The target is the HTH-type transcriptional regulator zrp. The site on it combines an exposed β-strand edge with a neighboring helix that carries both charged and aromatic side chains, and the binder is a 72-residue miniprotein. All structures and binding effects described here are predicted by computation, and none has been measured at the bench.

Target sequence: MLDQRDRKILDLLQRNAGMPVAEVAEQVALSPSACSRRIQRLEEAAYIRGRIAVLDRERIGVPTTVFALIKTAHHSDDWIETFRKSISDIGEIVEAHRLTGSYDYILKVVLPRVEHYDVVYRRLVKRIELFDVSAFISMEVLKSGEALPVDYAR

Starting binder: GGFRIKVLPHLYLIGFFKVGDWVVKVFENDRDRDLLLYRIVNPRGEPVFMKILPRANPRAREIMRREVERLQ

Computed backbone of the complex, before any changes:
């Protein structure tokens, strides 16, 4: 069960995983040793899944985002498994979800420019048949959700 | 007829058509000429939507016109 200090520790570390333990401890009013033990327990309990670097999309050369909405008549387990493998093999596809409603899947695709969508699409359909794919270009990023709300953590 | 303008290695702008004030550009990949990329450009000149359709699809222009209508 988490207390408010645990939630603050999670919030600090999700924004800066490299923050020194002494600085985390100061901000949550704990000794460094007590803070270190809490962080260890949060990691052991898998509230903290890992540590990653967050890259700048423009400096990395993929400033363009396209959302592809997929309708398919295929619902067999074999098709879905092939689709999942095809997605996992394509680095430009950074997020994929199976949806409820009139579309079956949404893909988030990052690209150096809009025309590169053609390259990604052709790699995707080498192994699977897609019926209806509509690609929408992200015109502006209004919010990018890097941080999770910690207040619900129990 | 027409023209062929390289926009990427292997990808060429080969035509366009208008839907009101909107433009649908048509691209061909020389590694697989059976699939065409259609790109909708709004009246401000911004690309907003793409769909890839078979070259052989006789309804491709109608499909893209309907997509423009949905974006309005």
């Amino acid at each position: 069960m988490l207390d408010q200090r645990d939630r603050k520790i999670l919030d600090l570390l999700q924004r800066n995983a490299g923050m020194p333990v002494a600085e985390v401890a100061e901000q949550v009013a704990l000794s460094p040793s007590a803070c270190s033990r809490r962080i260890q327990r949060l990691e052991e309990a898998a509230y903290i899944r890992g540590r990653i670097a967050v890259l700048d999309r423009e400096r990395i050369g993929v400033p363009t985002t396209v959302f592809a909405l997929i309708k398919t008549a295929h619902h067999s387990d074999d098709w879905i498994e092939t689709f999942r493998k095809s997605i996992s093999d394509i680095g430009e596809i950074v997020e994929a979800h199976r949806l409820t409603g009139s579309y079956d899947y949404i893909l988030k695709v990052v690209l150096p420019r809009v025309e590169h969508y053609d390259v990604v699409y052709r790699r995707l359909v080498k192994r699977i048949e897609l019926f209806d794919v509509s690609a929408f270009i992200s015109m502006e990023v209004l919010k990018s959700g890097e941080a999770l709300p910690v207040d619900y953590a129990r | 007829g027409g023209f062929r303008i390289k926009v990427l290695p292997h990808l060429y702008l080969i035509g366009f058509f208008k839907v009101g004030d909107w433009v649908v550009k048509v691209f061909e990949n020389d590694r697989d000429r059976d699939l065409l990329l259609y790109r909708i450009v709004n009246p401000r000149g911004e690309p907003v939507f793409m769909k890839i359709l078979p070259r052989a699809n006789p309804r491709a222009r109608e499909i893209m016109r309907r997509e423009v209508e949905r974006l309005q």

In the starting model, the binder's fifth strand pairs with the target's strand, with backbone hydrogen bonds from binder V48 and M50 to target I137 and A135. Much of the remaining binder sheet faces the target helix around E115, D118 and R122. Each variant is made from, and compared with, the best design so far, which I'll call the working design. Swaps always refer to binder residues.

K51->V, in the fifth strand, is strongly disfavored by the calculation. The lysine forms a salt bridge with target D132 and hydrogen bonds to S134 and the backbone of V133. Valine suits a β-strand, but its short hydrocarbon side chain can do none of this, which may be why the variant cannot be placed reliably on the target. K51 stays.

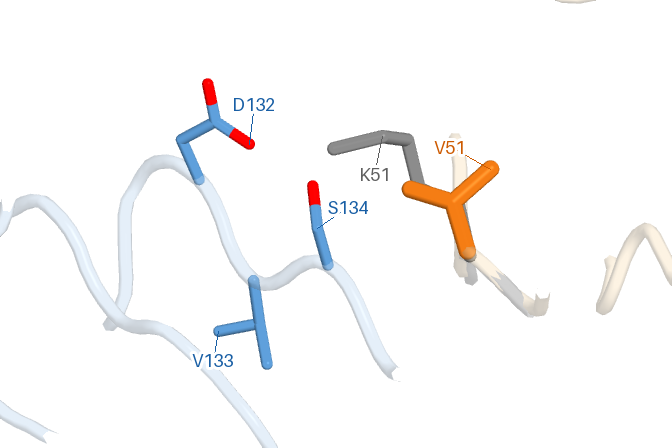
K51->V beside target D132, V133 and S134, with the old side chain in gray, the new one in orange and target residues in blue. Only one of the repeated predictions is pictured each time, with dashes for its possible hydrogen bonds; the description keeps to bonds found in a majority of the models.

M50->L with I52->V, on the same strand, is predicted to boost binding. Leucine sits where methionine did, among target V66, V114, Y117, A135 and I137, and keeps the backbone pairing with A135. Valine still touches target Y121 but no longer reaches Y117. Elsewhere, binder F27 and P47 gain contacts while L37 and R39 lose some packing. This variant alone cannot tell us which swap helps, and both enter the working design.

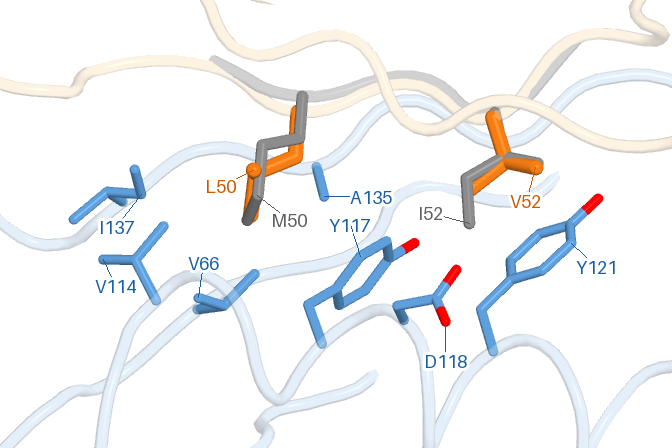
M50->L and I52->V among target V66, V114, Y117, Y121, A135 and I137.

V52->I leaves predicted binding about the same. The extra carbon restores contact with target Y117 alongside Y121, to no evident benefit. Since this reverses half of the previous pair, it points to M50->L as the likely source of that gain. The working design keeps V52.

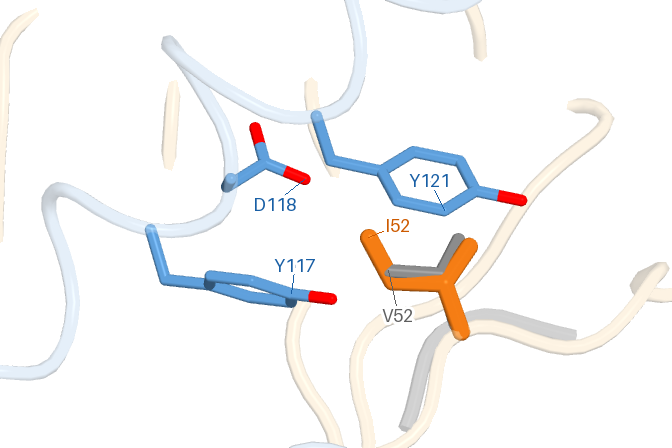
V52->I next to target Y117, D118 and Y121.

Combining F49->W and V52->Y gives a far poorer predicted binder. Phenylalanine lies along target S134, A135 and F136, whereas tryptophan misses A135. Tyrosine reaches both Y117 and Y121 and adds a hydrogen bond to target D118, but binder L11 and F27 lose touch with E115, and binder D32 loses its backbone hydrogen bond to R122. The added bulk may shift the sheet, so that local gains cost contacts farther away.

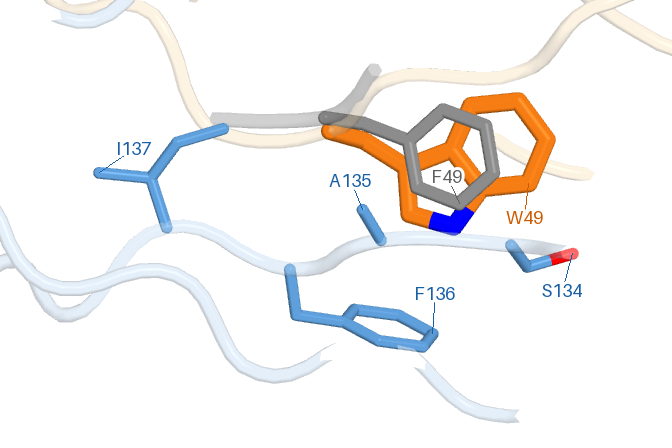
F49->W against target S134, A135, F136 and I137.

D32->R, in a binder loop, is predicted to diminish binding. Aspartate holds target R122 through a salt bridge and a backbone hydrogen bond, while arginine only grazes R122 and V125. Replacing an attractive charge pair with two positive charges is the likely cost, and D32 is retained.

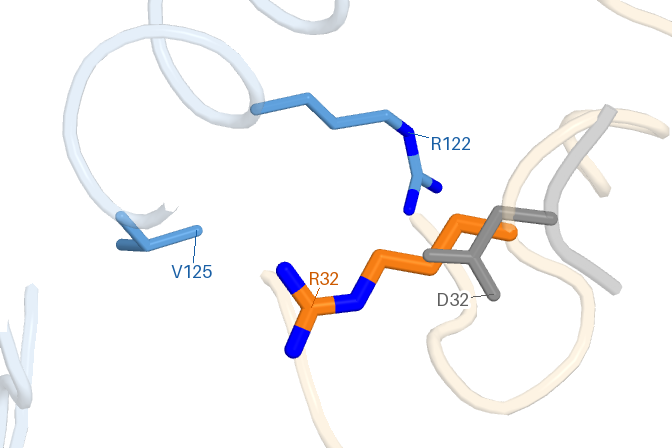
D32->R near target R122 and V125.

The variant with N29->Q and V48->M is heavily disfavored by the calculation. In the working design, N29 on the third strand hydrogen bonds to target D118 and rests against R122, while V48 pairs with I137 and touches M139. Both replacements are longer and might fit these spots badly, but there is no dependable model of the complex to show which matters.

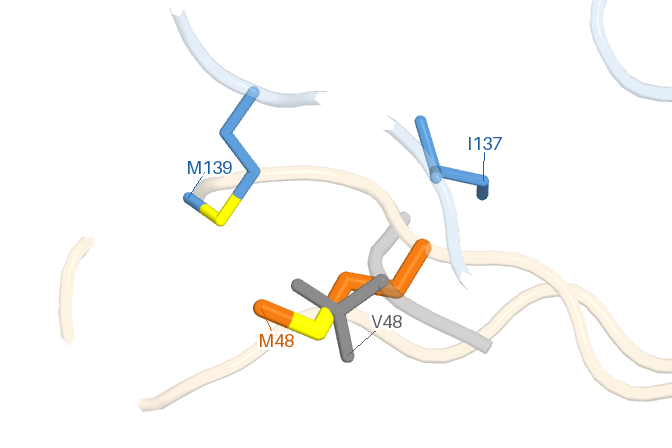
V48->M near target I137 and M139, with the variant overlaid on the earlier design's pose.

L35->Y together with L71->D is predicted to diminish binding sharply. L35, on the fourth strand, lies against target R122 and makes a backbone hydrogen bond to it. L71, in the binder's helix, contacts target F136. Aspartate is a poor partner for an aromatic face and tyrosine could crowd R122, though both ideas are guesses because the variant's position on the target is uncertain.

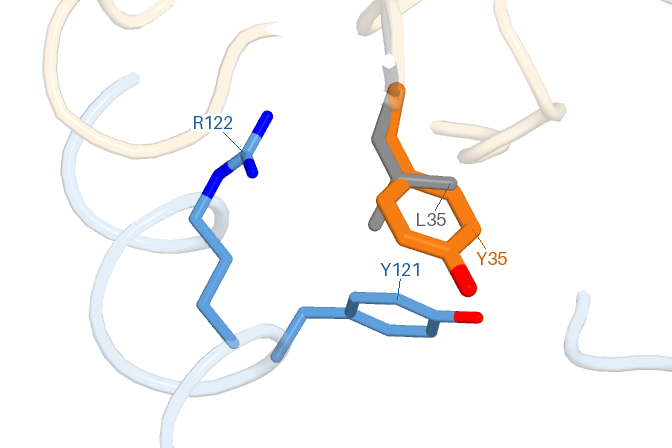
L35->Y by target Y121 and R122, superimposed on the earlier design's pose.

V48->D plus L50->A makes a much poorer predicted binder. No convincing bound arrangement emerges. These two residues supply the backbone pairing with the target strand, and their side chains cover target M139 and the hydrophobic patch around V66, Y117 and I137. Alanine would leave much of that patch unfilled, and aspartate is both charged and a weak strand former, so either swap could be responsible.

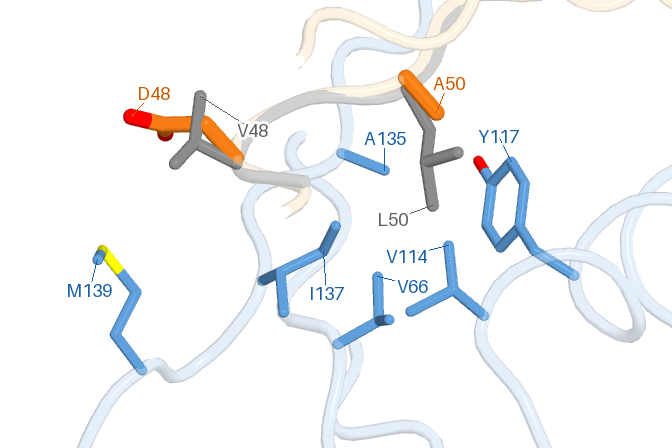
L50->A and V48->D laid onto the earlier design's pose, with target V66, V114, Y117, A135, I137 and M139.

N29->E is strongly disfavored by the calculation. Asparagine's amide can donate a hydrogen bond to target D118. A charged glutamate cannot, and it would bring a second negative charge close to that aspartate. The nearby R122 apparently does not compensate, although the modelled complex is too uncertain to read in detail.

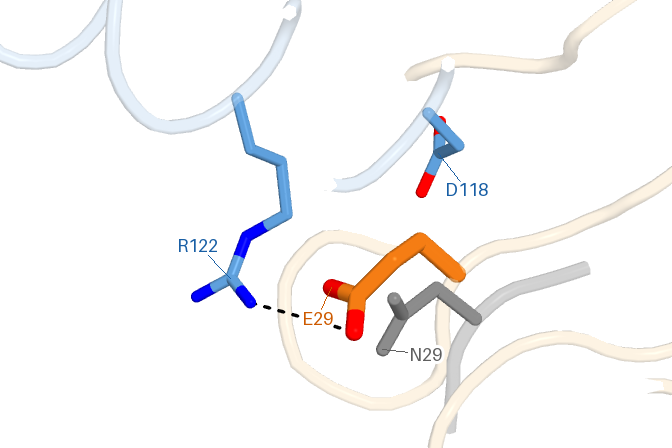
N29->E with target D118 and R122.

L35->K paired with F49->W is predicted to diminish binding greatly. Lysine would put a positive charge where leucine lies against target R122, and tryptophan enlarges the ring lying over S134 to F136. No reliable placement is available to check either effect. F49->W has now appeared in two poor variants, but with a partner each time, so its own share is unknown.

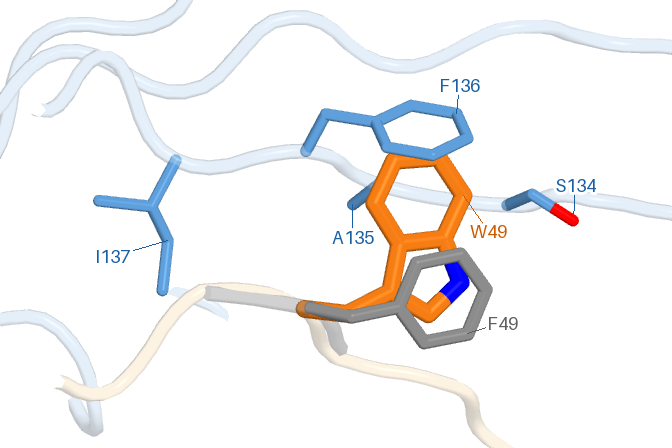
F49->W along target S134 to I137, shown on the earlier design's pose.

N29->S yields a far poorer predicted binder. Serine is polar but shorter, and it only brushes target D118 and R122, without the hydrogen bond. Binder V7 also loses contact with E115. Taken with the glutamate and glutamine variants, this suggests that position 29 needs asparagine's particular combination of reach and hydrogen bonding.

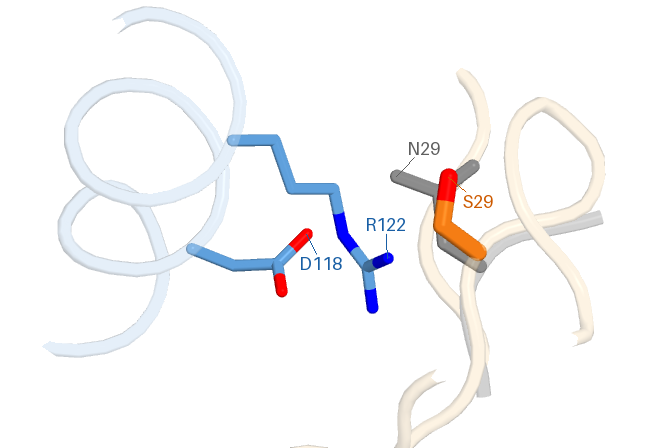
N29->S facing target D118 and R122.

R39->I, on the fourth strand, is favored by the calculation. A salt bridge to target E115 gives way to nonpolar packing against the same residue. Exposed salt bridges often contribute little, because water competes for both charges and a flexible side chain has to be held still. Isoleucine also suits a strand, which may add to the benefit. I39 joins the working design.

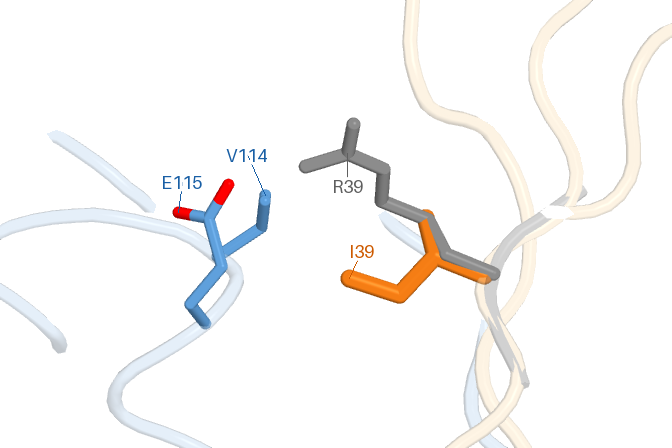
R39->I beside target V114 and E115.

F27->K with P47->M is a poorer predicted binder. Lysine keeps the third strand's contact with target E115 and adds a salt bridge, while methionine extends the loop's contact from V114 to E115. However, binder I39 loses its hold on E115. That displacement, the missing aromatic ring or the loss of proline's rigidity could each outweigh the new contacts. Neither swap is kept.

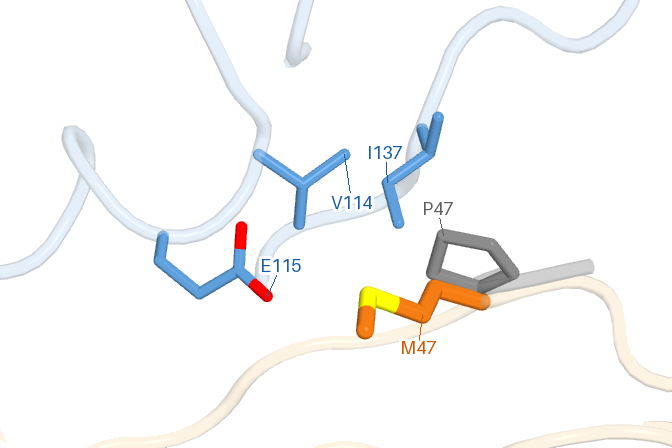
P47->M near target V114, E115 and I137.

E67->D, in the binder's helix, is disfavored by the calculation. Glutamate only skims target S134, and aspartate makes no consistent contact at all. The more telling change is at binder K51, which now rests against V133 but loses its hydrogen bonds to V133 and S134. The longer glutamate may help position that lysine, so E67 could matter indirectly.

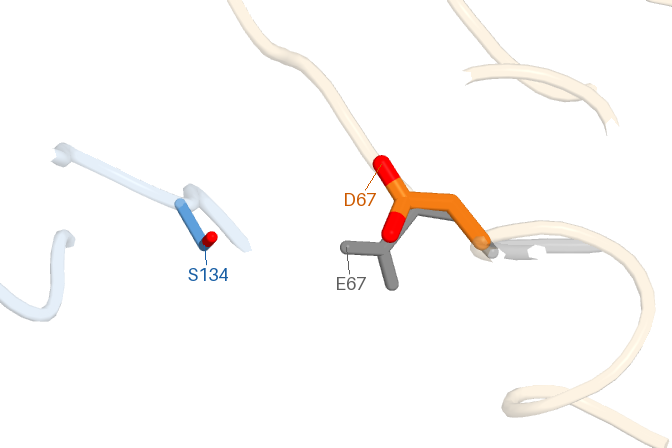
E67->D and target S134.

L11->Y combined with D32->W is predicted to diminish binding substantially. On the second strand, position 11 moves from target E115 and D118 to D118 and V119. Tryptophan keeps the backbone hydrogen bond to R122 but cannot form the salt bridge, which binder D34 takes over. Meanwhile, the hydrogen bonds from binder N29 to D118 and from the V7 backbone to R113 disappear. The larger rings plausibly disturb the fit along the target helix.

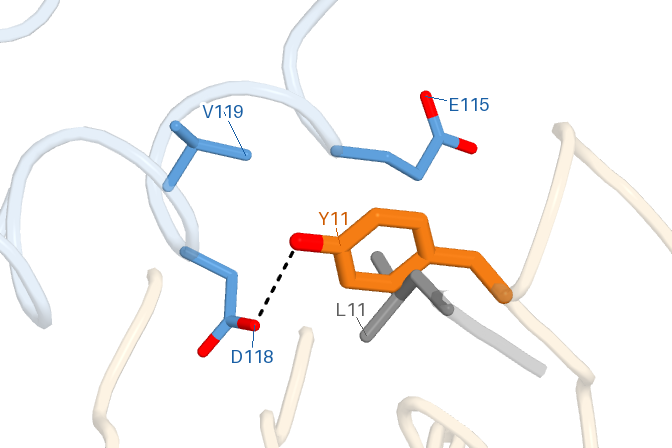
L11->Y among target E115, D118 and V119.

L8->E with L50->M gives a better predicted binder. On the first strand, glutamate keeps leucine's contacts with target E115 and H116, and adds a salt bridge to R113 and a hydrogen bond to H116. Methionine touches the same residues as leucine at position 50. The new polar bonds are a tempting explanation, especially as leucine looked preferable at 50 earlier, but neither swap is tested alone in this background. Both are carried forward.

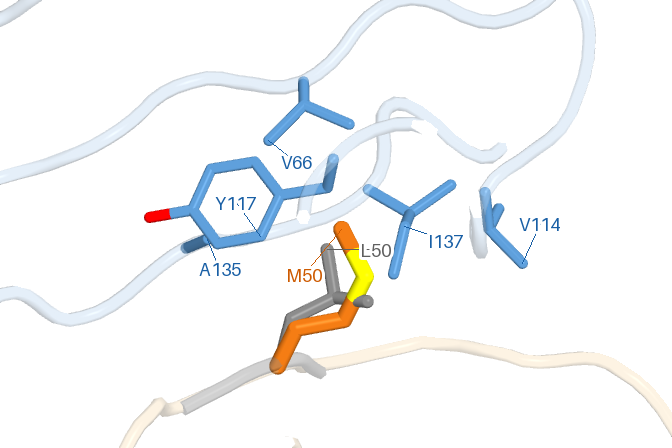
L50->M surrounded by target V66, V114, Y117, A135 and I137.

V52->A makes essentially no difference to predicted binding. Alanine still touches target Y121, while binder L35 picks up contacts with Y121 and R122, and L37 with Y117. These neighbors may make up for the smaller side chain. The working design stays with valine.

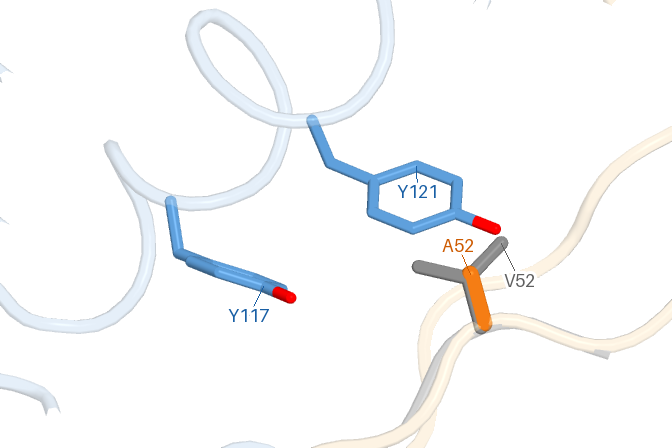
V52->A beside target Y117 and Y121.

E8->D together with F49->S is disfavored by the calculation. Aspartate preserves the salt bridge to target R113 and the hydrogen bond to H116, but loses glutamate's packing against E115 and H116. Serine hydrogen bonds to the A135 backbone and still touches F136, yet covers less of the target strand than phenylalanine. Reduced packing at either position could explain the drop, and both swaps are discarded.

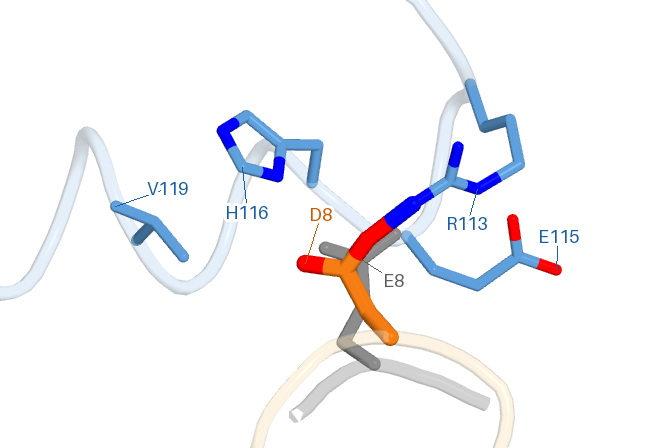
E8->D with target R113, E115, H116 and V119.

The best design overall carries L8->E, R39->I and I52->V, with position 50 back at its original methionine. It is a far better predicted binder than the starting design, and its interface is modelled with confidence.

Final binder: GGFRIKVEPHLYLIGFFKVGDWVVKVFENDRDRDLLLYIIVNPRGEPVFMKVLPRANPRAREIMRREVERLQ

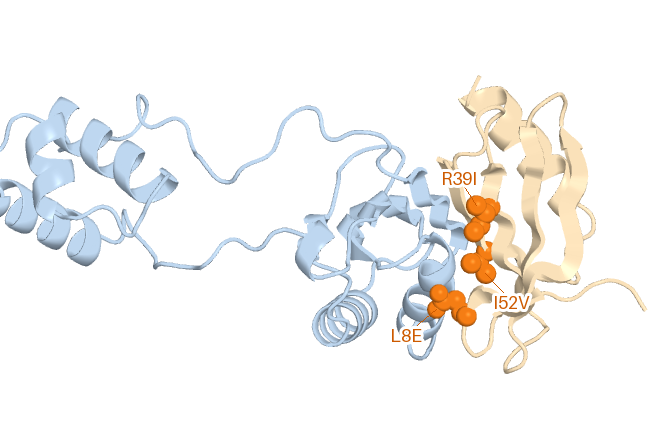
The whole final complex, with the target in pale blue, the binder in pale orange and side chains that differ from the start as orange spheres.

For this target, the predictions favor a binder strand that pairs with target A135 and I137 and covers the hydrophobic surface beside them. Here that means valine at binder position 48, phenylalanine at 49 and methionine or leucine at 50, followed by a lysine at 51 that reaches target D132, V133 and S134. Position 52 is more forgiving, with alanine and isoleucine each faring about as well as valine.

Along the target helix and the loop before it, the predictions favor closely matched polar partners: asparagine at 29 for D118, aspartate at 32 for R122 and, on the evidence of a paired swap, glutamate at 8 for R113 and H116. Target E115 seems better served by nonpolar neighbors, particularly isoleucine at 39, than by an opposite charge.

The changes to avoid, by these calculations, are replacing N29, stripping K51 of its polar tip, putting a positive charge beside target R122 and shortening E67. Variants that add large aromatics at 11, 32, 35, 49 or 52, or remove hydrophobic side chains at 48, 49, 50 or 71, are also poorer predicted binders, although those swaps all come in pairs and their individual costs remain uncertain.